User: A tyrosine sits on a strand of this target, among nonpolar side chains and near helices bearing glutamates. What is the protein, and what binder faces it?

Expert: It is a Roadblock/LAMTOR2 domain-containing protein from a Thermoplasmatota archaeon, and the binder is a nanobody, numbered sequentially along its chain. Every structure and outcome here is a computed prediction, not a laboratory measurement.

Target: MEAIALTSKNGVPIASYMEREEENESFSTLSATIFGASEVIFSGFEKKNPNLVMGDSDDTVLLIRELGTNAVLSMLGDAEHKEELIDKIDEMVSEIDILQKASEIKEVLKK

Starting nanobody: QVQLQESGGGLVQPGGSLRLSCAASGTNVRYAYLGWYRQAPGKERELVASIISDGSTDYAESVEGRFTISRDNVKNTLYLQMNSLKPEDTAMYYCRDFLLMSWGQGTQVTVSS

That tyrosine is the target's Tyr17. The nanobody's CDR1 and CDR2 form backbone hydrogen bonds with the target's Ser16 and Ile14, while CDR3 reaches Tyr17 and the helix carrying Glu95. Each step makes swaps in the incumbent, the best design so far, and is compared with it.

User: What comes of aspartate in place of Asn28, tyrosine in place of Ser50 and phenylalanine in place of Ser53?

Expert: Predicted binding is reduced. In CDR1, Asn28's hydrogen bond to target Glu21 gives way to two neighboring negative charges, a plausible cost. In CDR2, Phe53 adds packing on target Pro13 and Ile14, while Tyr50 only grazes the surface.

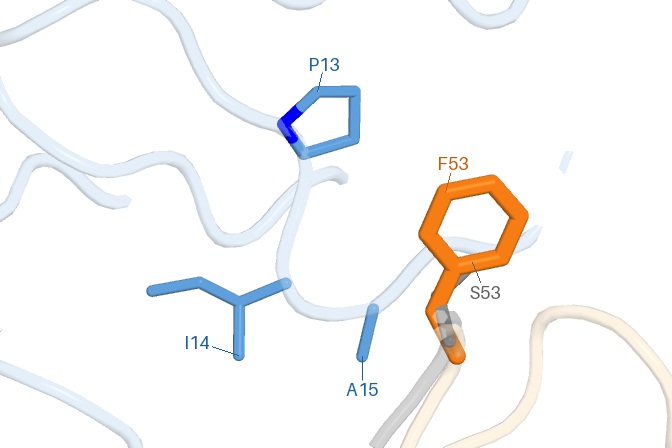
Phenylalanine in place of Ser53 near Pro13, Ile14 and Ala15, with the old side chain gray, the new orange and target residues blue. Throughout, dashed lines are the polar contacts of just the one model drawn; some don't hold up in repeat predictions, and the text doesn't count them.

User: And threonine in place of both Asn28 and Ser53, with lysine in place of Asp58?

Expert: This is expected to be a weaker binder. The threonines preserve the hydrogen bonds to target Glu21 and Ile14, and Thr53 adds another. CDR2's Lys58 loses the aspartate's packing on target Ile105, which may account for the decline.

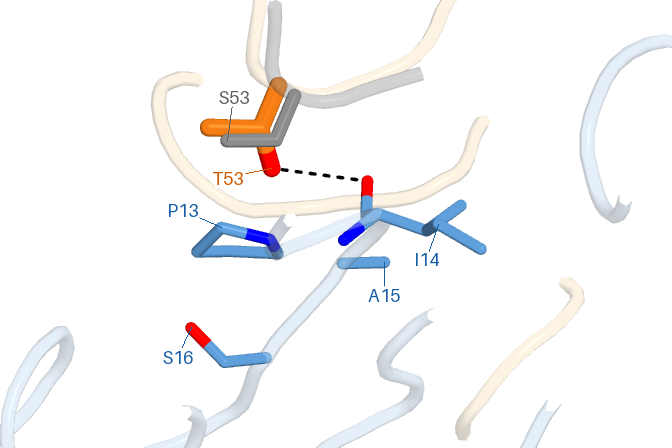
Threonine in place of Ser53, near target Pro13 through Ser16.

User: What about asparagine in place of Ala32 and alanine in place of Ser53?

Expert: By the model, it is less likely to bind. Both original residues lie beside target Ile14, but the variant has no reliable placement, so contacts cannot explain the loss.

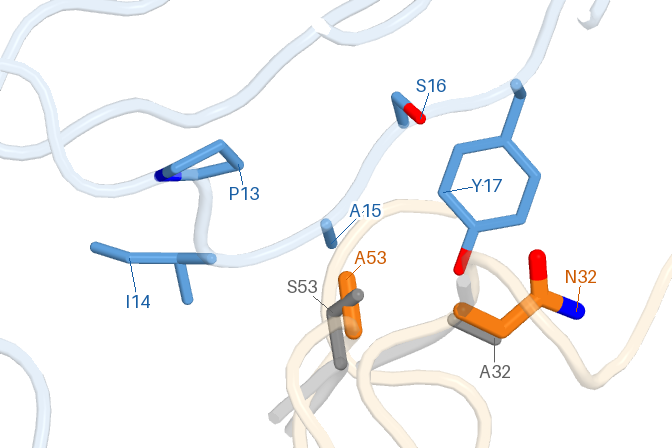
Alanine in place of Ser53 and asparagine in place of Ala32, near target Pro13 through Tyr17.

User: Tryptophan in place of Tyr31, and threonine in place of the nanobody's Leu99?

Expert: The pair is predicted to be strongly deleterious, and the binding position becomes uncertain. Tyr31 normally rests on target Glu21, and CDR3's Leu99 on target Ile4, Ala15 and Ser16. Threonine may be too polar for that spot, though tryptophan could also be responsible.

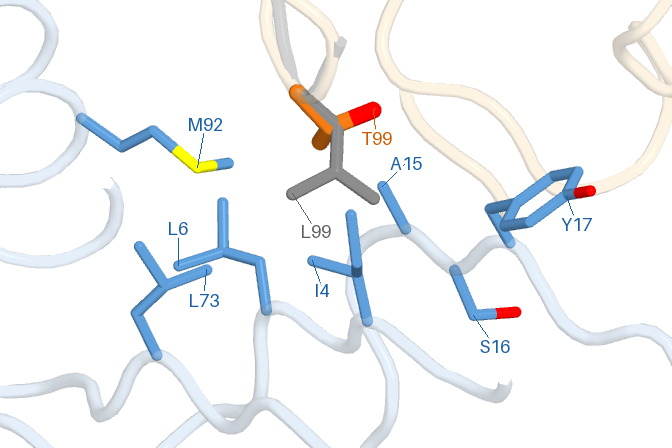
Threonine in place of Leu99, overlaid on the earlier pose near target Ile4, Leu6, Ala15 and Tyr17.

User: Suppose CDR2 takes tryptophan in place of each of Ile52, Ser56 and Asp58.

Expert: That is expected to reduce affinity. Ile52 fits against target Ile14 and Val108 in the incumbent, and three large rings may crowd the area. Without a dependable model of the complex, that remains a guess.

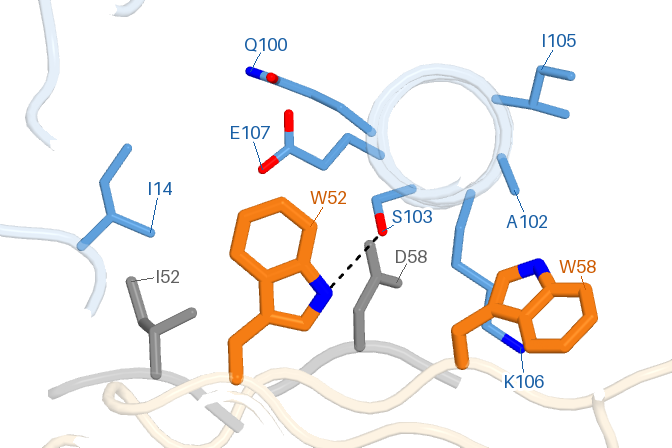
Tryptophan in place of Ile52 and Asp58, near target Ile14, Ile105 and Glu107.

User: How about glycine in place of Tyr31, arginine in place of Tyr59 and lysine in place of Arg96?

Expert: Predicted binding is essentially unchanged, so the incumbent stays. Gly31 gives up packing on target Glu21 but retains the backbone bond to Ser16, which needs no side chain. CDR3's Lys96 maintains the salt bridge with target Glu95, and CDR2's Arg59 hardly reaches the target.

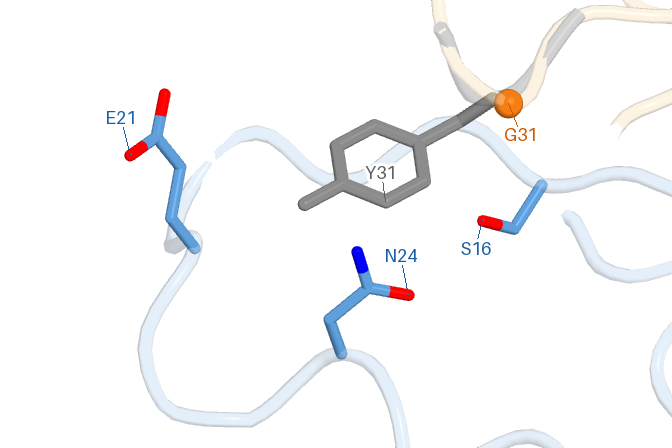
Glycine in place of Tyr31, near target Ser16, Glu21 and Asn24.

User: What follows from serine in place of Gly26, histidine in place of Tyr33 and tyrosine in place of Ser53?

Expert: The model finds it much less likely to bind and offers no trustworthy pose. CDR1's Tyr33 lies on target Leu6 and Val108, a greasy patch that probably suits the smaller, polar histidine poorly. The other swaps may contribute.

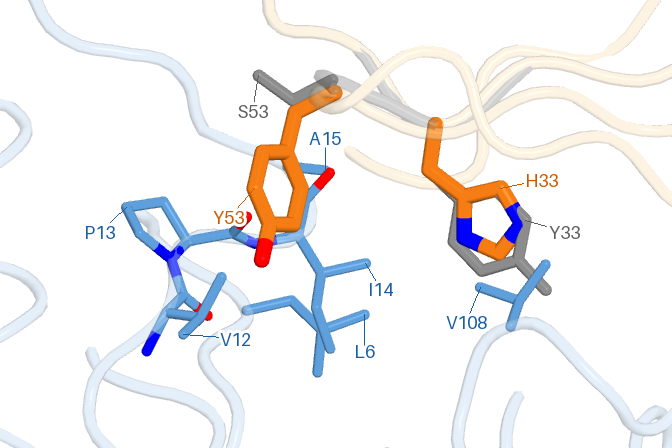
Histidine in place of Tyr33 and tyrosine in place of Ser53, overlaid on the earlier pose near target Leu6, Ile14 and Val108.

User: Phenylalanine in place of Tyr33, with tryptophan in place of Ser56?

Expert: Predicted binding is improved, and this becomes the incumbent. Lacking the hydroxyl, the ring at 33 trades target Leu6 for Ile14 and Ile105 while keeping Val108. Where Ser56 only brushes target Lys111, Trp56 spreads across Glu107, Val108 and Lys111. Both plausibly bury more nonpolar surface, and the credit cannot be divided.

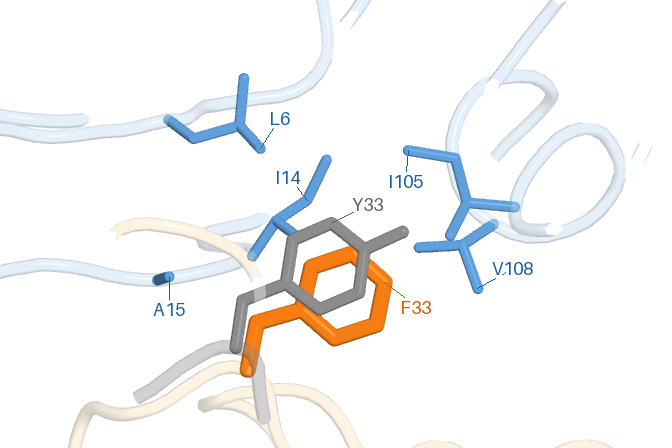
Phenylalanine in place of Tyr33, near target Leu6, Ile14, Ile105 and Val108.

User: What do arginine in place of Gly26 and tyrosine in place of Thr27 do?

Expert: They are predicted to be neutral and are not kept. Both CDR1 positions start out skimming target Tyr17. Arg26 still does, and Tyr27 packs against it, but the added contact brings no evident benefit.

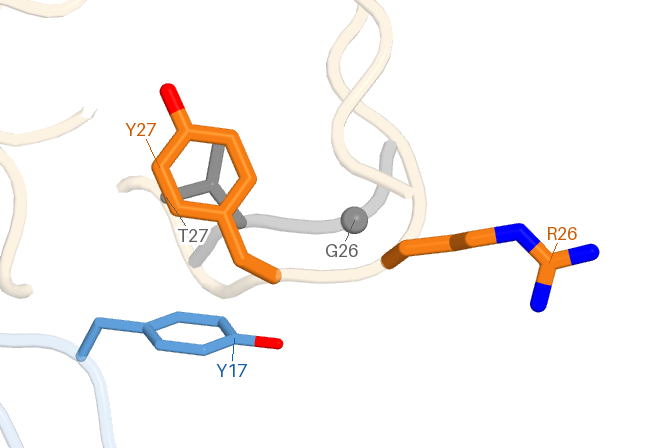
Tyrosine in place of Thr27 and arginine in place of Gly26, beside target Tyr17.

User: Serine in place of Tyr31, glycine in place of Asp54 and asparagine in place of Asp58?

Expert: A weaker binder is expected. Ser31 adds a hydrogen bond to target Ser16 but abandons Glu21 and Asn24. CDR2's Gly54 loses target Val12 and Pro13, and Asn58 stays marginal. Since glycine at 31 is tolerated in an earlier combination, the missing ring may not be the whole explanation.

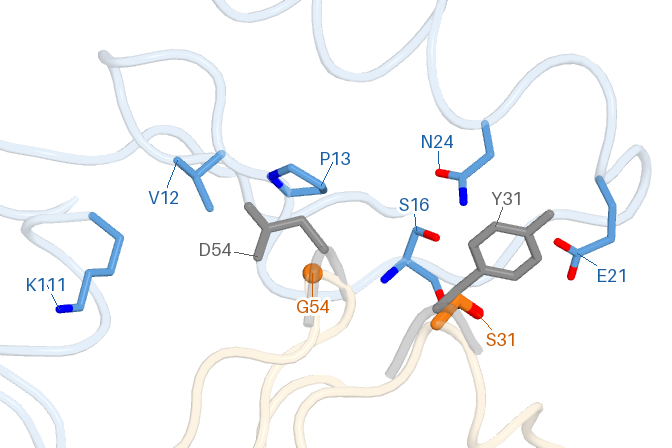
Serine in place of Tyr31 and glycine in place of Asp54, near target Val12, Pro13, Ser16 and Glu21.

User: Take leucine in place of Ile52, tryptophan in place of Ser53 and aspartate in place of Trp56.

Expert: The combination is predicted to be deleterious. Trp53 extends to target Ala15 and Asn24, and Asp56 forms a salt bridge with target Lys111. However, Leu52 lets go of target Ile14, and Trp56's broad packing disappears. An exposed ion pair may be poor compensation for that coverage.

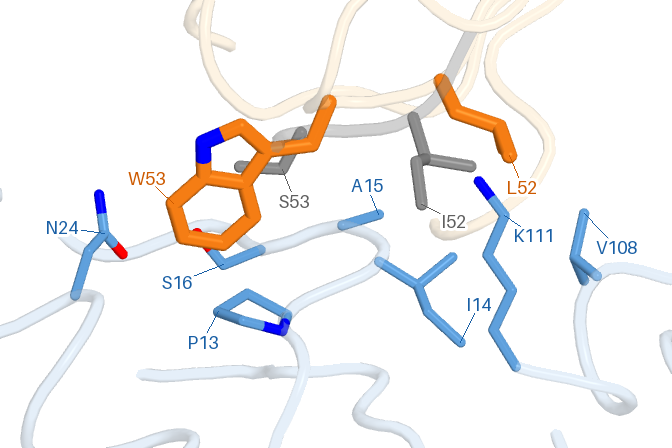
Tryptophan in place of Ser53 and leucine in place of Ile52, near target Pro13, Ile14, Asn24 and Val108.

User: What about lysine in place of Asn28, histidine in place of Arg96 and threonine in place of Phe98?

Expert: This step is expected to enhance affinity, and all three swaps carry forward. Lys28 turns a hydrogen bond with target Glu21 into a salt bridge with packing, a likely source of the gain. CDR3 actually sheds contacts: His96 lacks the arginine's salt bridge, by now with target Glu104, and Thr98 rests on target Ile96 instead of Leu99 and Ile105. No swap is isolated, though.

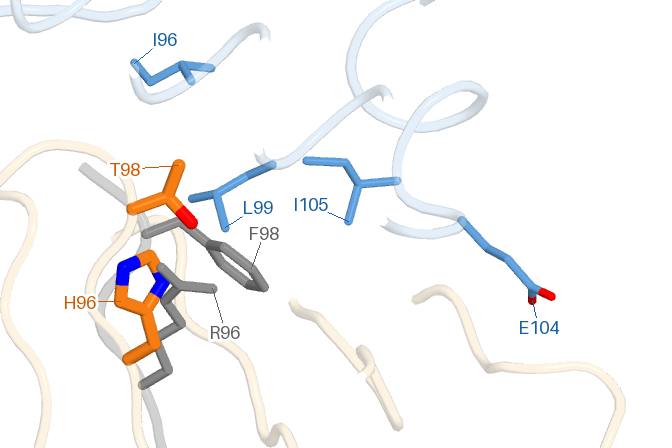
Threonine in place of Phe98 and histidine in place of Arg96, near target Ile96, Leu99, Glu104 and Ile105.

User: Methionine in place of Ala32, and valine in place of Leu100?

Expert: Predicted binding is sharply reduced. Met32, like the alanine, only grazes the target's strand, and Val100 keeps the leucine's contact with target Tyr17. Thr98 loses target Ile96, but other residues gain contacts with Tyr17, so the size of the drop is unexplained.

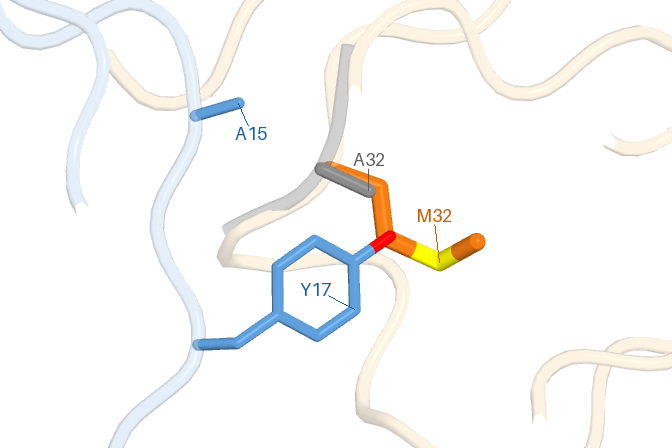
Methionine in place of Ala32, near target Ala15 and Tyr17.

User: And valine in place of Thr27, glutamate in place of Phe33 and leucine in place of Ile52?

Expert: This is expected to be a far weaker binder, with no credible pose. Phe33 sits among target Ile14, Ile105 and Val108, where burying a charge should be costly. That seems the likeliest cause, although Ile52 shares the patch.

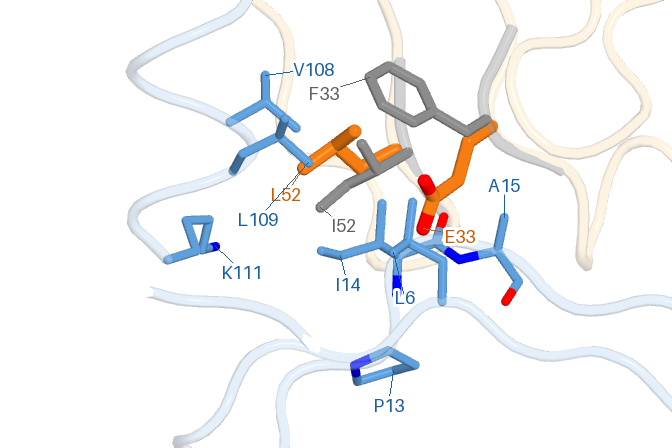
Glutamate in place of Phe33 and leucine in place of Ile52, overlaid on the earlier pose near target Leu6, Ile14 and Val108.

User: How does the design fare with proline in place of Tyr31 and serine in place of Asp54?

Expert: It is much less likely to bind, by the model, which cannot place it securely. Proline has no amide hydrogen and restricts the backbone, so it may disrupt the pairing with target Ser16 that glycine and serine preserve. Asp54's contact with target Pro13 is also at stake.

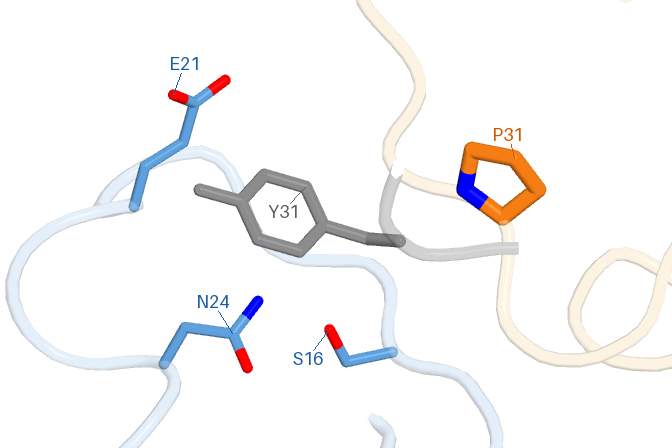
Proline in place of Tyr31, overlaid on the earlier pose near target Ser16, Glu21 and Asn24.

User: Tryptophan in place of Tyr31, isoleucine in place of Phe33 and leucine in place of Ser50?

Expert: These swaps are expected to reduce affinity. The nanobody shifts, with Trp31 still bonded to target Ser16 and Leu50 reaching target Leu99. Ile33 meets target Ala15 instead of Ile14, Ile105 and Val108, and Ser53's backbone pairing with Ile14 is lost. Being nonpolar may not suffice at 33 without the ring's shape.

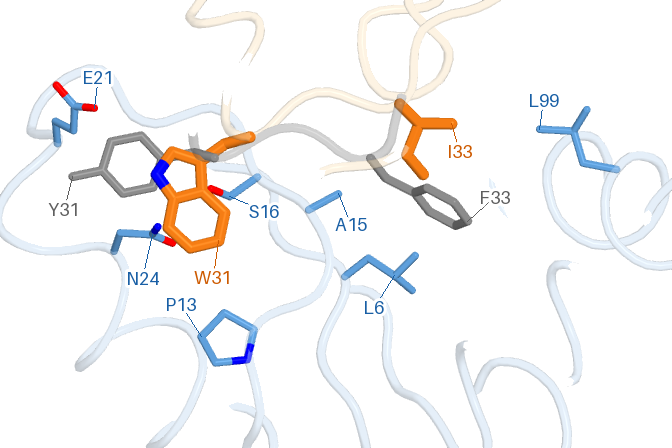
Tryptophan in place of Tyr31 and isoleucine in place of Phe33, near target Leu6, Pro13, Ala15 and Ser16.

User: What of phenylalanine in place of both Gly26 and His96, with valine in place of Ser53?

Expert: The step is predicted to be highly deleterious. Phe26 makes no lasting contact, Val53 keeps its backbone bond and adds target Ala15, and Phe96 packs on target Leu99. Asp54 slips off target Pro13, but these modest changes do not explain so large a loss.

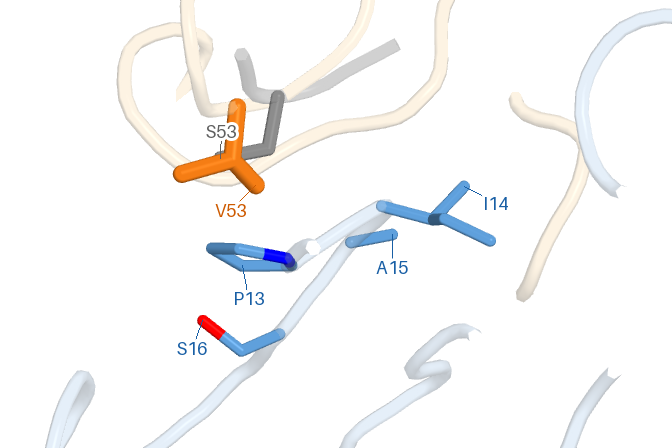
Valine in place of Ser53, near target Pro13 through Ser16.

User: Isoleucine in place of Thr27, arginine in place of His96 and valine in place of the nanobody's Leu99?

Expert: A stronger binder is expected, and it takes over as the incumbent. Ile27 packs on target Tyr17, Arg96 restores the salt bridge with target Glu95, and Val99 moves from target Ile4, Ala15 and Ser16 to Leu6 and Tyr17. The nanobody's Ala32 and Phe33 also engage Tyr17, while CDR2 loses Pro13. A closer fit around Tyr17 and the ion pair may both help.

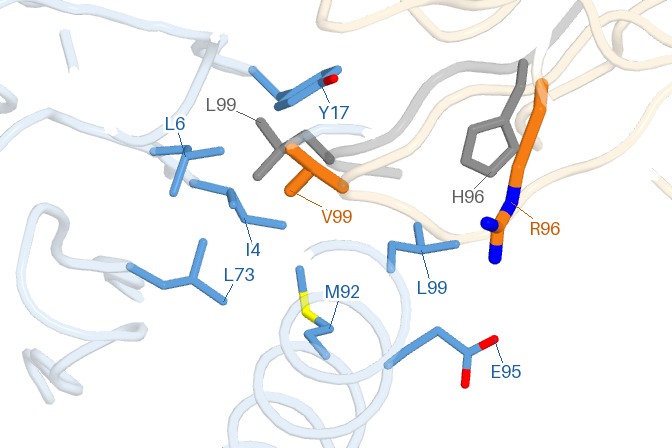
Valine in place of Leu99 and arginine in place of His96, near target Leu6, Tyr17, Met92 and Glu95.

User: Valine in place of Lys28, histidine in place of Phe33 and glycine in place of Arg96?

Expert: Predicted binding is greatly reduced, and no pose is convincing. The swaps remove the charges that pair with target Glu21 and Glu95 and make the ring at 33 polar. Any of these could matter.

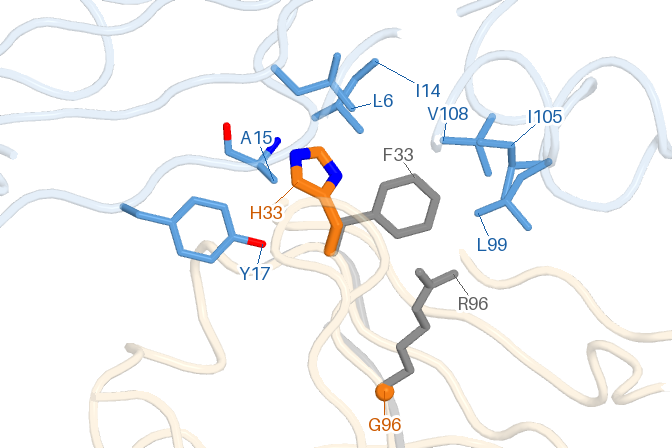
Histidine in place of Phe33 and glycine in place of Arg96, overlaid on the earlier pose near target Leu6, Ile14, Tyr17 and Val108.

User: Which design is best overall?

Expert: The incumbent, which differs from the start by Ile27, Lys28, Phe33, Trp56, Thr98 and Val99. It is expected to be a far stronger binder, and its interface is modelled with confidence.

Final nanobody: QVQLQESGGGLVQPGGSLRLSCAASGIKVRYAFLGWYRQAPGKERELVASIISDGWTDYAESVEGRFTISRDNVKNTLYLQMNSLKPEDTAMYYCRDTVLMSWGQGTQVTVSS

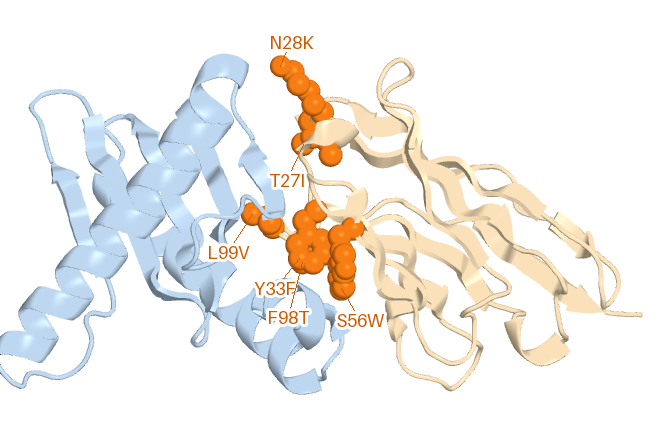
The whole final complex, with the target pale blue, the binder pale orange and side chains that differ from the start as orange spheres.

User: So what does this target want from a binder?

Expert: The predictions favor backbone pairing from nanobody positions 31 and 53 to target Ser16 and Ile14, with nonpolar packing around it. That means phenylalanine at 33 against target Leu6, Ile14, Ile105 and Val108, isoleucine at 52, and tryptophan at 56 over the helix. Target Tyr17 is best surrounded by the aliphatic Ile27, Ala32, Val99 and Leu100, with a hydrogen bond from Asp97. Positive charges at 28 and 96 suit target Glu21 and Glu95.

The predictions disfavor polar or charged replacements for Phe33, proline at 31, an acid at 28, and any tested replacement of Ala32, Ile52 or Ser53. Because the swaps come in groups, each of these preferences is an inference.